# Mutations in a minibinder against a dihydroorotate dehydrogenase subunit

The target is the dihydroorotate dehydrogenase electron transfer subunit from Actinomycetota.

Target sequence: MSTRRAGIVEGRRDSDGPVGSTCEVLARRREGAYWLLSLAAPAIAERARPGQFVNIAVEAPGTLLRRPFSIARVSKQGIAAGTIEVVFDAHGPGTEWLTHVDLHDVIDVIGPLGNPFPLPQRKVSCLLIGGGYGAAPLFFLADELTRKGLRVDMIIGAGSLDRIPNAIEAKRITASVTFTTEDGSYGTHGRVTDVLDGVVEKCGSGVVYACGPNPMLRAVSERCEAMDLPVQVAVEEKMGCGIGVCFTCVLPISTKNGEVTMKRACVEGPVFNGARIAWDQSRYDLGAPTPTDEDDQDAPPEPERLTESEIWGDA

Starting binder sequence: GTITIFLDNFGYSRQIDLDKGYTLEELKQIIEDIIDDLIKLNPDDKEELEEAYEELVEILEEIWKRR

Folding the sequences together gives this model.
């Protein structure tokens, strides 16, 4: 029985706030089309929850001082205790800089940031749907849900086989995994929504979590709504600052009563109820280029000359 | 100022910067949306979550009065 309750406190709770750390690089390796970076970050690893991200300081000319990266893995026990992993695609100067860090270099990291996935507090089968490298943070979620004793199934979609992160791990840690590729190179030829209904029926899925490109999140969210299936999505909005000051990451969110407001993905997300995103009013529908897996990672950092105060808040 | 909204029985926590131009009605709507999302994930806890909504709104209104 818990005596803990709902409430509001002024300021931050001791265990919830982000921390800044100098983190040692423990591993940097290529995996298919993606890079994996492992960092010694015990304070962040202790606090992080699935769906959160970190901001990593980068030193490449013409880039923002910090770039956001979803946390793909946290290790809290064993010889790897106190580590975090991020997965990224190297398409801009900041991410290219990261491909060149050496083992034992130290880099500045702030986190965990963002609101995590809300987890079920009941026995329910969970379906995790990932697109491209967006599937990587779902491994952290899968681990947490499995530790809660919940059944976890996955659908992982990509344009091609080399864009499916860590297929062997997905098979190992879930009750089942279904792969789709748009080119037919692995698993089912097609998109995640082509297999979604069948997987839900076969696995008895009661909640859905998704992470990936916005067109996939829209398609998954609309299908889940039609099936009366709750869905939480981690959005891939372009972030300038990652701390809520530049407002480049806004998206339209509807209330229960149908009113639409603009929310910042970095501080009010990145996790949202997918049924509440007003996809028709998002920048996806305002003539923005249609993303592909490669194009989702190809946006360069804006070459803005922001001070650290402008990046990290009012100070 | 920053506030932290939490529902510990549901593992939920969210920080909001009140200096970013929220109205009281916008903050109440945020709480309602949080509660509705948690009910969808945990339908057996609907009554508990509806009571939490009322408690959170009362606390929010007290904080807002002091601004």
């Amino acid at each position: 029985m818990s005596t803990r309750r709902a409430g509001i406190v002024e300021g931050r709770r001791d265990s919830d706030g982000p921390v800044g750390s100098t983190c040692e690089v423990l591993a940097r390796r290529r995996e298919g089309a993606y890079w994996l970076l492992s960092l010694a970050a015990p304070a962040i690893a202790e606090r992080a929850r699935p769906g959160q991200f970190v901001n990593i300081a980068v030193e490449a000319p013409g880039t923002l001082l910090r770039r956001p990266f979803s946390i793909a893995r946290v290790s809290k026990q064993g010889i790897a205790a106190g580590t975090i992993e991020v997965v990224f695609d190297a398409h801009g100067p900041g991410t290219e800089w990261l491909t060149h860090v050496d083992l034992h270099d130290v880099i500045d990291v702030i986190g965990p940031l963002g609101n995590p996935f809300p987890l079920p507090q009941r026995k329910v089968s969970c379906l995790l749907i990932g697109g491209g490298y967006g599937a990587a943070p779902l491994f952290f979620l899968a681990d947490e849900l499995t530790r809660k004793g919940l059944r976890v199934d996955m659908i992982i979609g990509a344009g091609s086989l080399d864009r499916i992160p860590n297929a062997i791990e997905a098979k190992r840690i879930t009750a089942s995994v279904t792969f789709t590729t748009e080119d037919g190179s692995y698993g089912t030829h097609g998109r995640v929504t082509d297999v979604l209904d069948g997987v839900v029926e076969k696995c008895g899925s009661g909640v859905v979590y998704a992470c990936g490109p916005n067109p996939m999140l829209r398609a998954v969210s609309e299908r889940c709504e039609a099936m009366d299936l709750p869905v939480q999505v981690a959005v891939e909005e372009k972030m300038g600052c990652g701390i809520g000051v530049c407002f480049t990451c806004v998206l339209p969110i509807s209330t229960k009563n149908g009113e639409v407001t603009m929310k910042r993905a970095c501080v009010e997300g990145p996790v949202f109820n997918g049924a509440r995103i007003a996809w028709d009013q998002s920048r996806y529908d305002l003539g923005a280029p249609t993303p592909t897996d490669e194009d989702d990672q190809d946006a360069p950092p804006e070459p803005e000359r922001l001070t650290e105060s402008e990046i990290w808040g009012d100070a | 100022g920053t506030i932290t909204i939490f529902l510990d029985n549901f593992g939920y926590s969210r920080q909001i910067d009140l200096d970013k131009g929220y109205t009281l009605e916008e903050l109440k709507q945020i709480i309602e949306d949080i509660i509705d999302d948690l009910i969808k994930l945990n339908p057996d806890d609907k009554e508990e979550l509806e009571e939490a909504y009322e408690e959170l709104v009362e606390i929010l209104e007290e904080i807002w009065k002091r601004r």

All structures and binding effects described here are computed, not measured.

## Trial 1: F6E and N42Q

With F6E and N42Q, the binder is predicted to bind far more weakly than the starting design. Binder F6, on the first strand, lies against target A6, G7, I8 and R13, while binder N42, in a loop, hydrogen-bonds to the backbone of target Q121. The variant cannot be placed reliably on the target. Replacing a packed aromatic ring with a carboxylate is a plausible cause, but the two mutations are not tested apart. The starting design remains the running best.

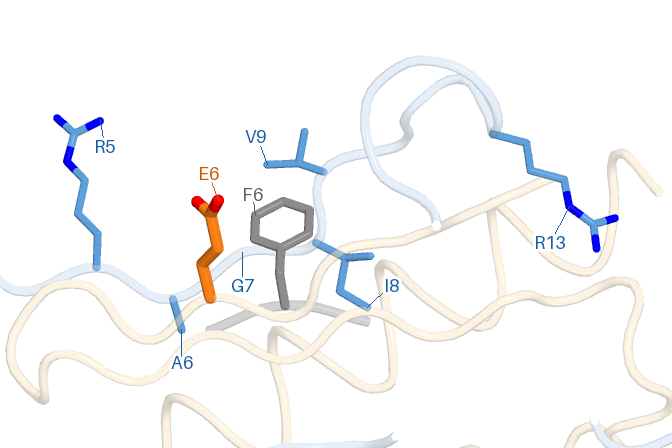
F6E near target A6, G7, I8 and R13, with the old side chain gray, the new one orange and target residues blue. These views use one predicted model apiece and draw its polar contacts as dashes; a bond that most other predictions lack is treated as absent in the text.

## Trial 2: F6Y, Q29E and N42F

Combining F6Y, Q29E and N42F makes the modelled interaction stronger. Tyrosine preserves the ring at binder position 6, along with its packing and its backbone hydrogen bond to target G7. On the binder's first helix, E29 gives up the glutamine's contact with target T255. Binder F42 trades the hydrogen bond to target Q121 for nonpolar contact with P118, L119 and P120, and binder F10 gains a backbone hydrogen bond with L119. A closer fit to this target loop may explain the gain, though no single mutation can be credited. All three carry forward.

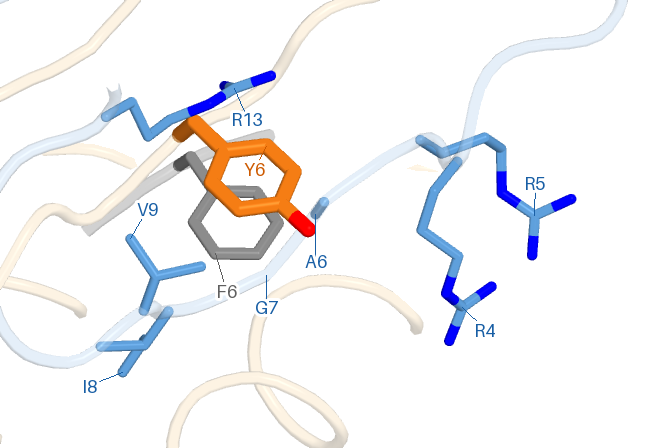
F6Y beside target R4, A6, G7, I8 and R13.

## Trial 3: E55Q

Predicted affinity falls sharply with E55Q. Binder E55, on the second helix, has no consistent contact with the target, and the variant yields no trustworthy model of the complex. The mutation removes a negative charge with little change in size, but the contacts do not explain the loss. The running best keeps E55.

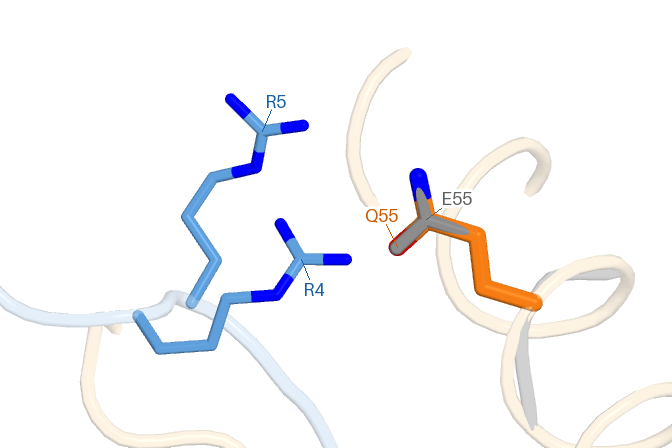
E55Q, laid onto the earlier design's pose, with target R4 and R5.

## Trial 4: G11E

The binder mutation G11E is predicted to be beneficial. The glycine, on the second strand, only grazes target R49, P116 and F117, whereas glutamate rests against target L119. Its methylene groups probably supply packing that glycine cannot, and it may also steady the strand by making the backbone less flexible. E11 joins the running best.

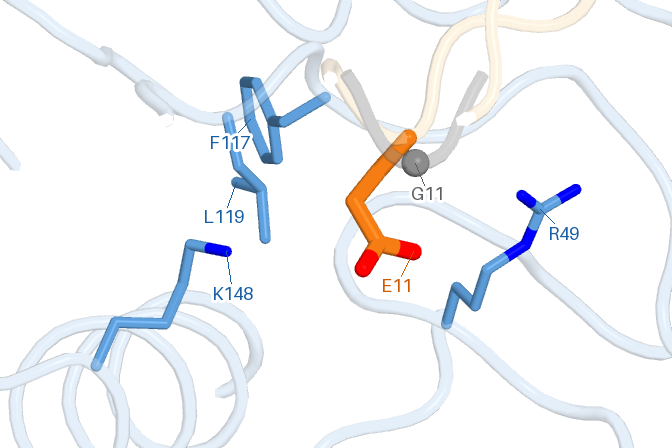
Binder G11E among target R49, F117, L119 and K148.

## Trial 5: Q15I and F42N

When Q15I is paired with the reversion F42N, predicted affinity rises. On the binder's second strand, Q15 makes only glancing contacts, while I15 packs against target R12 and D16. Isoleucine is β-branched, a shape that generally suits strands. Binder N42 gives up the phenylalanine's contact with target P118 but hydrogen-bonds to the backbone of L119 and Q121, as an amide can where a loop exposes its peptide groups.

Nearby, binder F10 shifts its backbone hydrogen bond from target L119 to Q121, and binder E11 leaves L119. Either mutation could account for the gain, and both enter the running best.

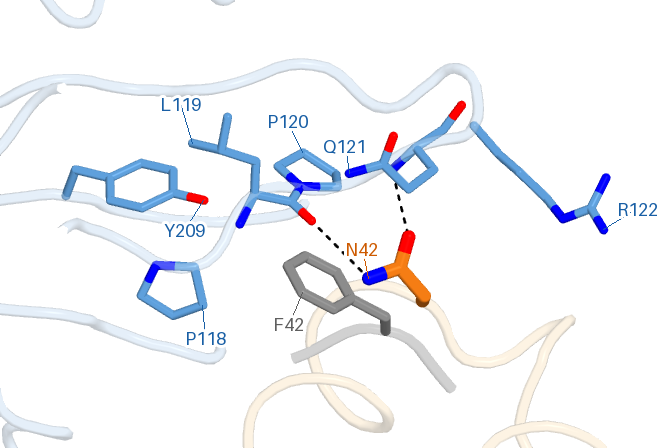
F42N beside the target segment from P118 to R122.

## Trial 6: N9G, E58K and I59E

Together, N9G, E58K and I59E are predicted to be neutral. Glycine loses most of the packing of binder loop residue N9 against target R5, and neither residue at binder position 58 engages the target steadily. On the second helix, binder E59 retains the isoleucine's contact with target I8, adding a hydrogen bond to its backbone and a salt bridge to target R4. Gains and losses may cancel, especially as polar groups must shed water to pair. The running best is unchanged.

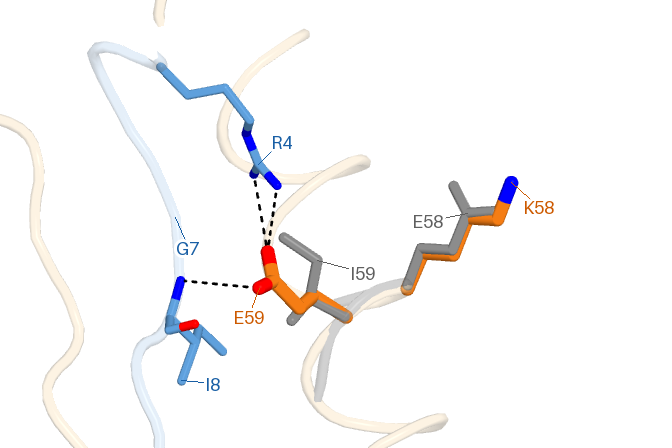
I59E and E58K with target R4, G7 and I8.

## Trial 7: T2N and E29Q

T2N and E29Q leave predicted binding about the same. Like the threonine before it, binder N2 touches target G11 and pairs with it through the backbone, a bond that needs no particular side chain. Binder Q29 regains its contact with target T255, with no evident net benefit. Neither mutation is kept.

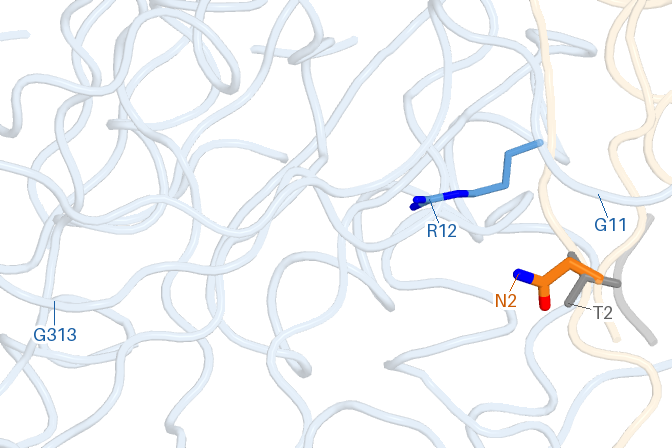
T2N next to target G11 and R12.

## Trial 8: D19S and D44E

Predicted affinity holds steady with D19S and D44E. Both lie in binder loops, and position 19 makes no lasting target contact either way. Binder D44 already leans on target R122, and the longer glutamate adds a salt bridge, but elsewhere binder Y22 loses its hydrogen bond to target R264. An extra ion pair may be worth little where water competes for both partners. The running best stays as it is.

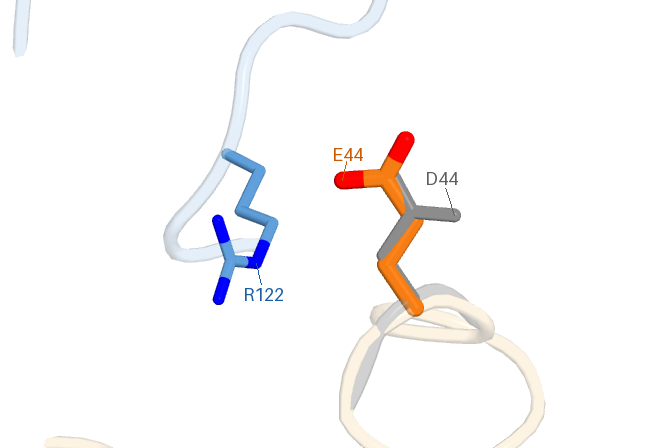
D44E with target R122.

## Trial 9: T4R and N42M

With T4R and N42M, the modelled interaction gets much weaker. Binder T4, on the first strand, pairs through its backbone with target V9 and G11, and its hydroxyl also bonds to the G11 backbone. Arginine keeps the V9 pairing and forms a salt bridge with target D16, but loses the bonds to G11. Binder Y6 and D8 also lose their hold on target R13.

Binder M42 still touches target P120 and Q121 but lacks the amide that bonded to that loop's backbone. Lost hydrogen bonding at either site could be responsible. Both mutations are discarded.

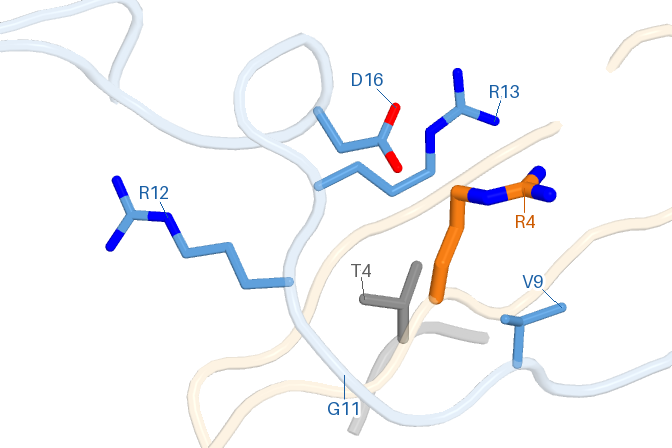
T4R among target V9, G11, R12, R13 and D16.

## Trial 10: Y6F

On its own, Y6F is predicted to be neutral. The binder loses a hydrogen bond to target R4 but retains the packing against A6, G7, I8 and R13 and the backbone pairing with G7. This suggests that the ring does the work and the hydroxyl is dispensable. It also fits trial 1, where the ring is removed. The running best retains Y6.

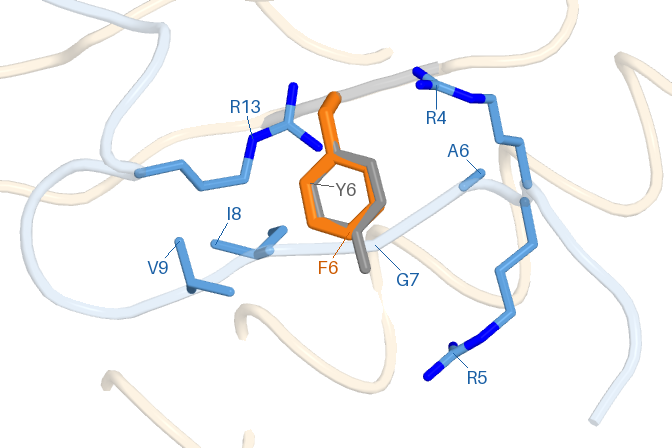
Y6F with target R4, A6, G7, I8 and R13.

## Trial 11: R14Y, I31V and D37Y

The variant carrying R14Y, I31V and D37Y is predicted to bind more weakly. Binder Y14 preserves the arginine's contacts with target N115 and E268, and binder V31 loses only a marginal contact with target I8. More changes at binder D37, on the first helix, which hydrogen-bonds to target Q232 and N273 and forms a salt bridge with R276. Tyrosine replaces these bonds with packing against target P118, P230, Q232 and N273. This polar patch probably prefers a carboxylate, although the other mutations may contribute. None carries forward.

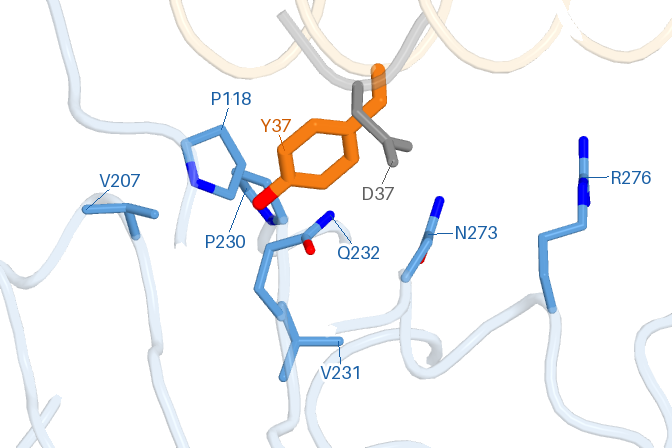
D37Y near target P118, P230, Q232, N273 and R276.

## Trial 12: Y6F and K20Y

Pairing Y6F with K20Y leaves the modelled interaction about as strong as before. Binder F6 again maintains the ring's packing. In a binder loop, K20 hardly reaches the target, whereas Y20 lies against target R264 and V267 and hydrogen-bonds to the backbone of I243. Binder R14, however, loses its hydrogen bond to the backbone of target E268, which may offset these additions. The running best stands.

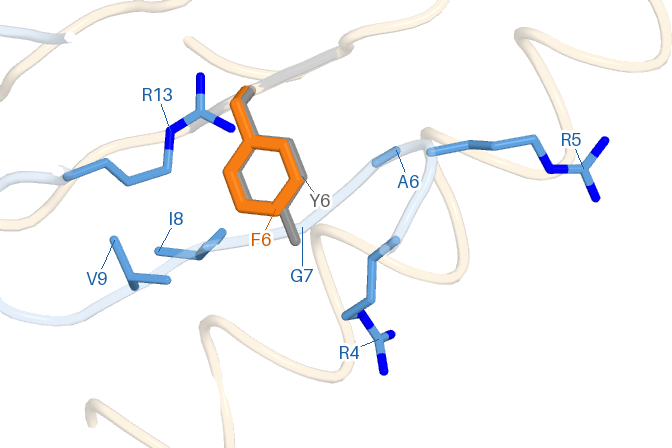
Y6F alongside target R4 through V9 and R13.

## Trial 13: T4H

T4H is predicted to be deleterious. Binder H4 keeps the backbone pairing with target V9, packs against V9, R12 and D16, and bonds to the backbone of R13. Like arginine, though, it loses the hydrogen bonds to target G11. Binder S13 also parts from target D16, and binder I15 from target R12. This single mutation shows that position 4 matters in its own right, probably because a small hydroxyl-bearing residue fits where larger ones disturb their neighbors. T4 stays in the running best.

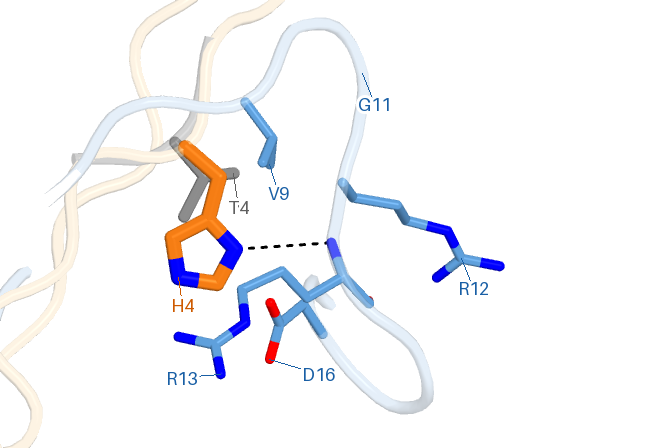
T4H beside target V9, G11, R12, R13 and D16.

## Trial 14: L7Q, L41F and E55Y

Predicted binding is far weaker with L7Q, L41F and E55Y. In the running best, binder L7 on the first strand contacts target A6, binder L41 on the first helix sits against target P118 and V207, and binder E55 only brushes target R5. No reliable binding arrangement emerges for the variant. Glutamine may be too polar at position 7, or phenylalanine too bulky at 41. Replacing E55 might also suffice, given trial 3. None of these mutations is kept.

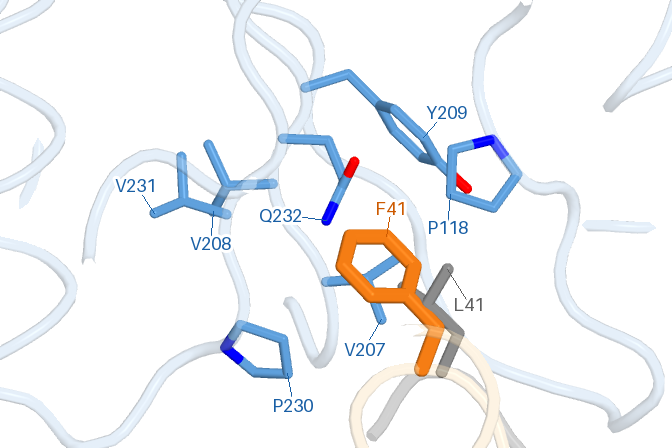
L41F near target P118, V207, Y209 and P230.

## The final design

The best design overall comes from trial 5. It differs from the start by F6Y, G11E, Q15I and Q29E, and is predicted to bind far more tightly, with a confidently modelled interface.

Final binder sequence: GTITIYLDNFEYSRIIDLDKGYTLEELKEIIEDIIDDLIKLNPDDKEELEEAYEELVEILEEIWKRR

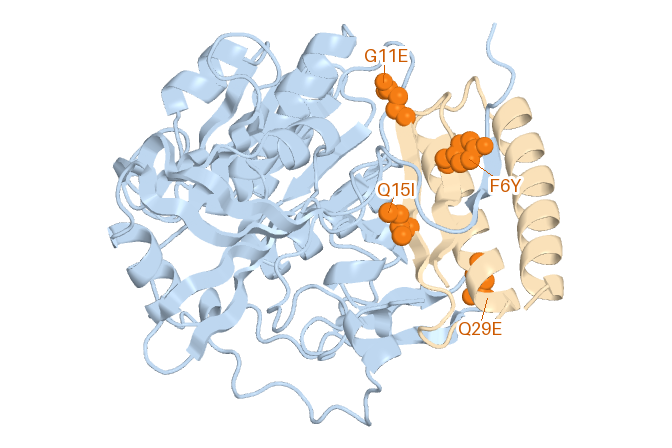
The whole final complex, with the target pale blue, the binder pale orange and side chains that differ from the start as orange spheres.

## What this target wants from a binder

The predictions favor a first strand that pairs with the target backbone at G7, V9 and G11, with threonine at binder position 4 and either phenylalanine or tyrosine at 6. Aliphatic binder residues, including I3, I5, L56 and I63, gather around target I8. On the second strand, the favored design has E11, which in the final model forms a salt bridge with target K148, and I15, which is tested only alongside F42N.

Across the rest of the interface, that design places a carboxylate at binder position 37 against target Q232, N273 and R276, and leucine at 41 against target P118 and V207. Asparagine at binder position 42 bonds to the target backbone at L119 and Q121, although phenylalanine there also appears in an improved variant.

The predictions argue against bulky residues at binder position 4 and against replacing E55, whose role remains unexplained. Less certainly, because they come from combined mutations, they disfavor a charge at 6, glutamine at 7, an aromatic ring at 37 or 41, and glutamine or methionine at 42. Variants with extra contacts at binder positions 20, 44 and 59 show no net predicted gain, so preserving the strand pairing and its packing appears to matter more than adding contacts at these sites.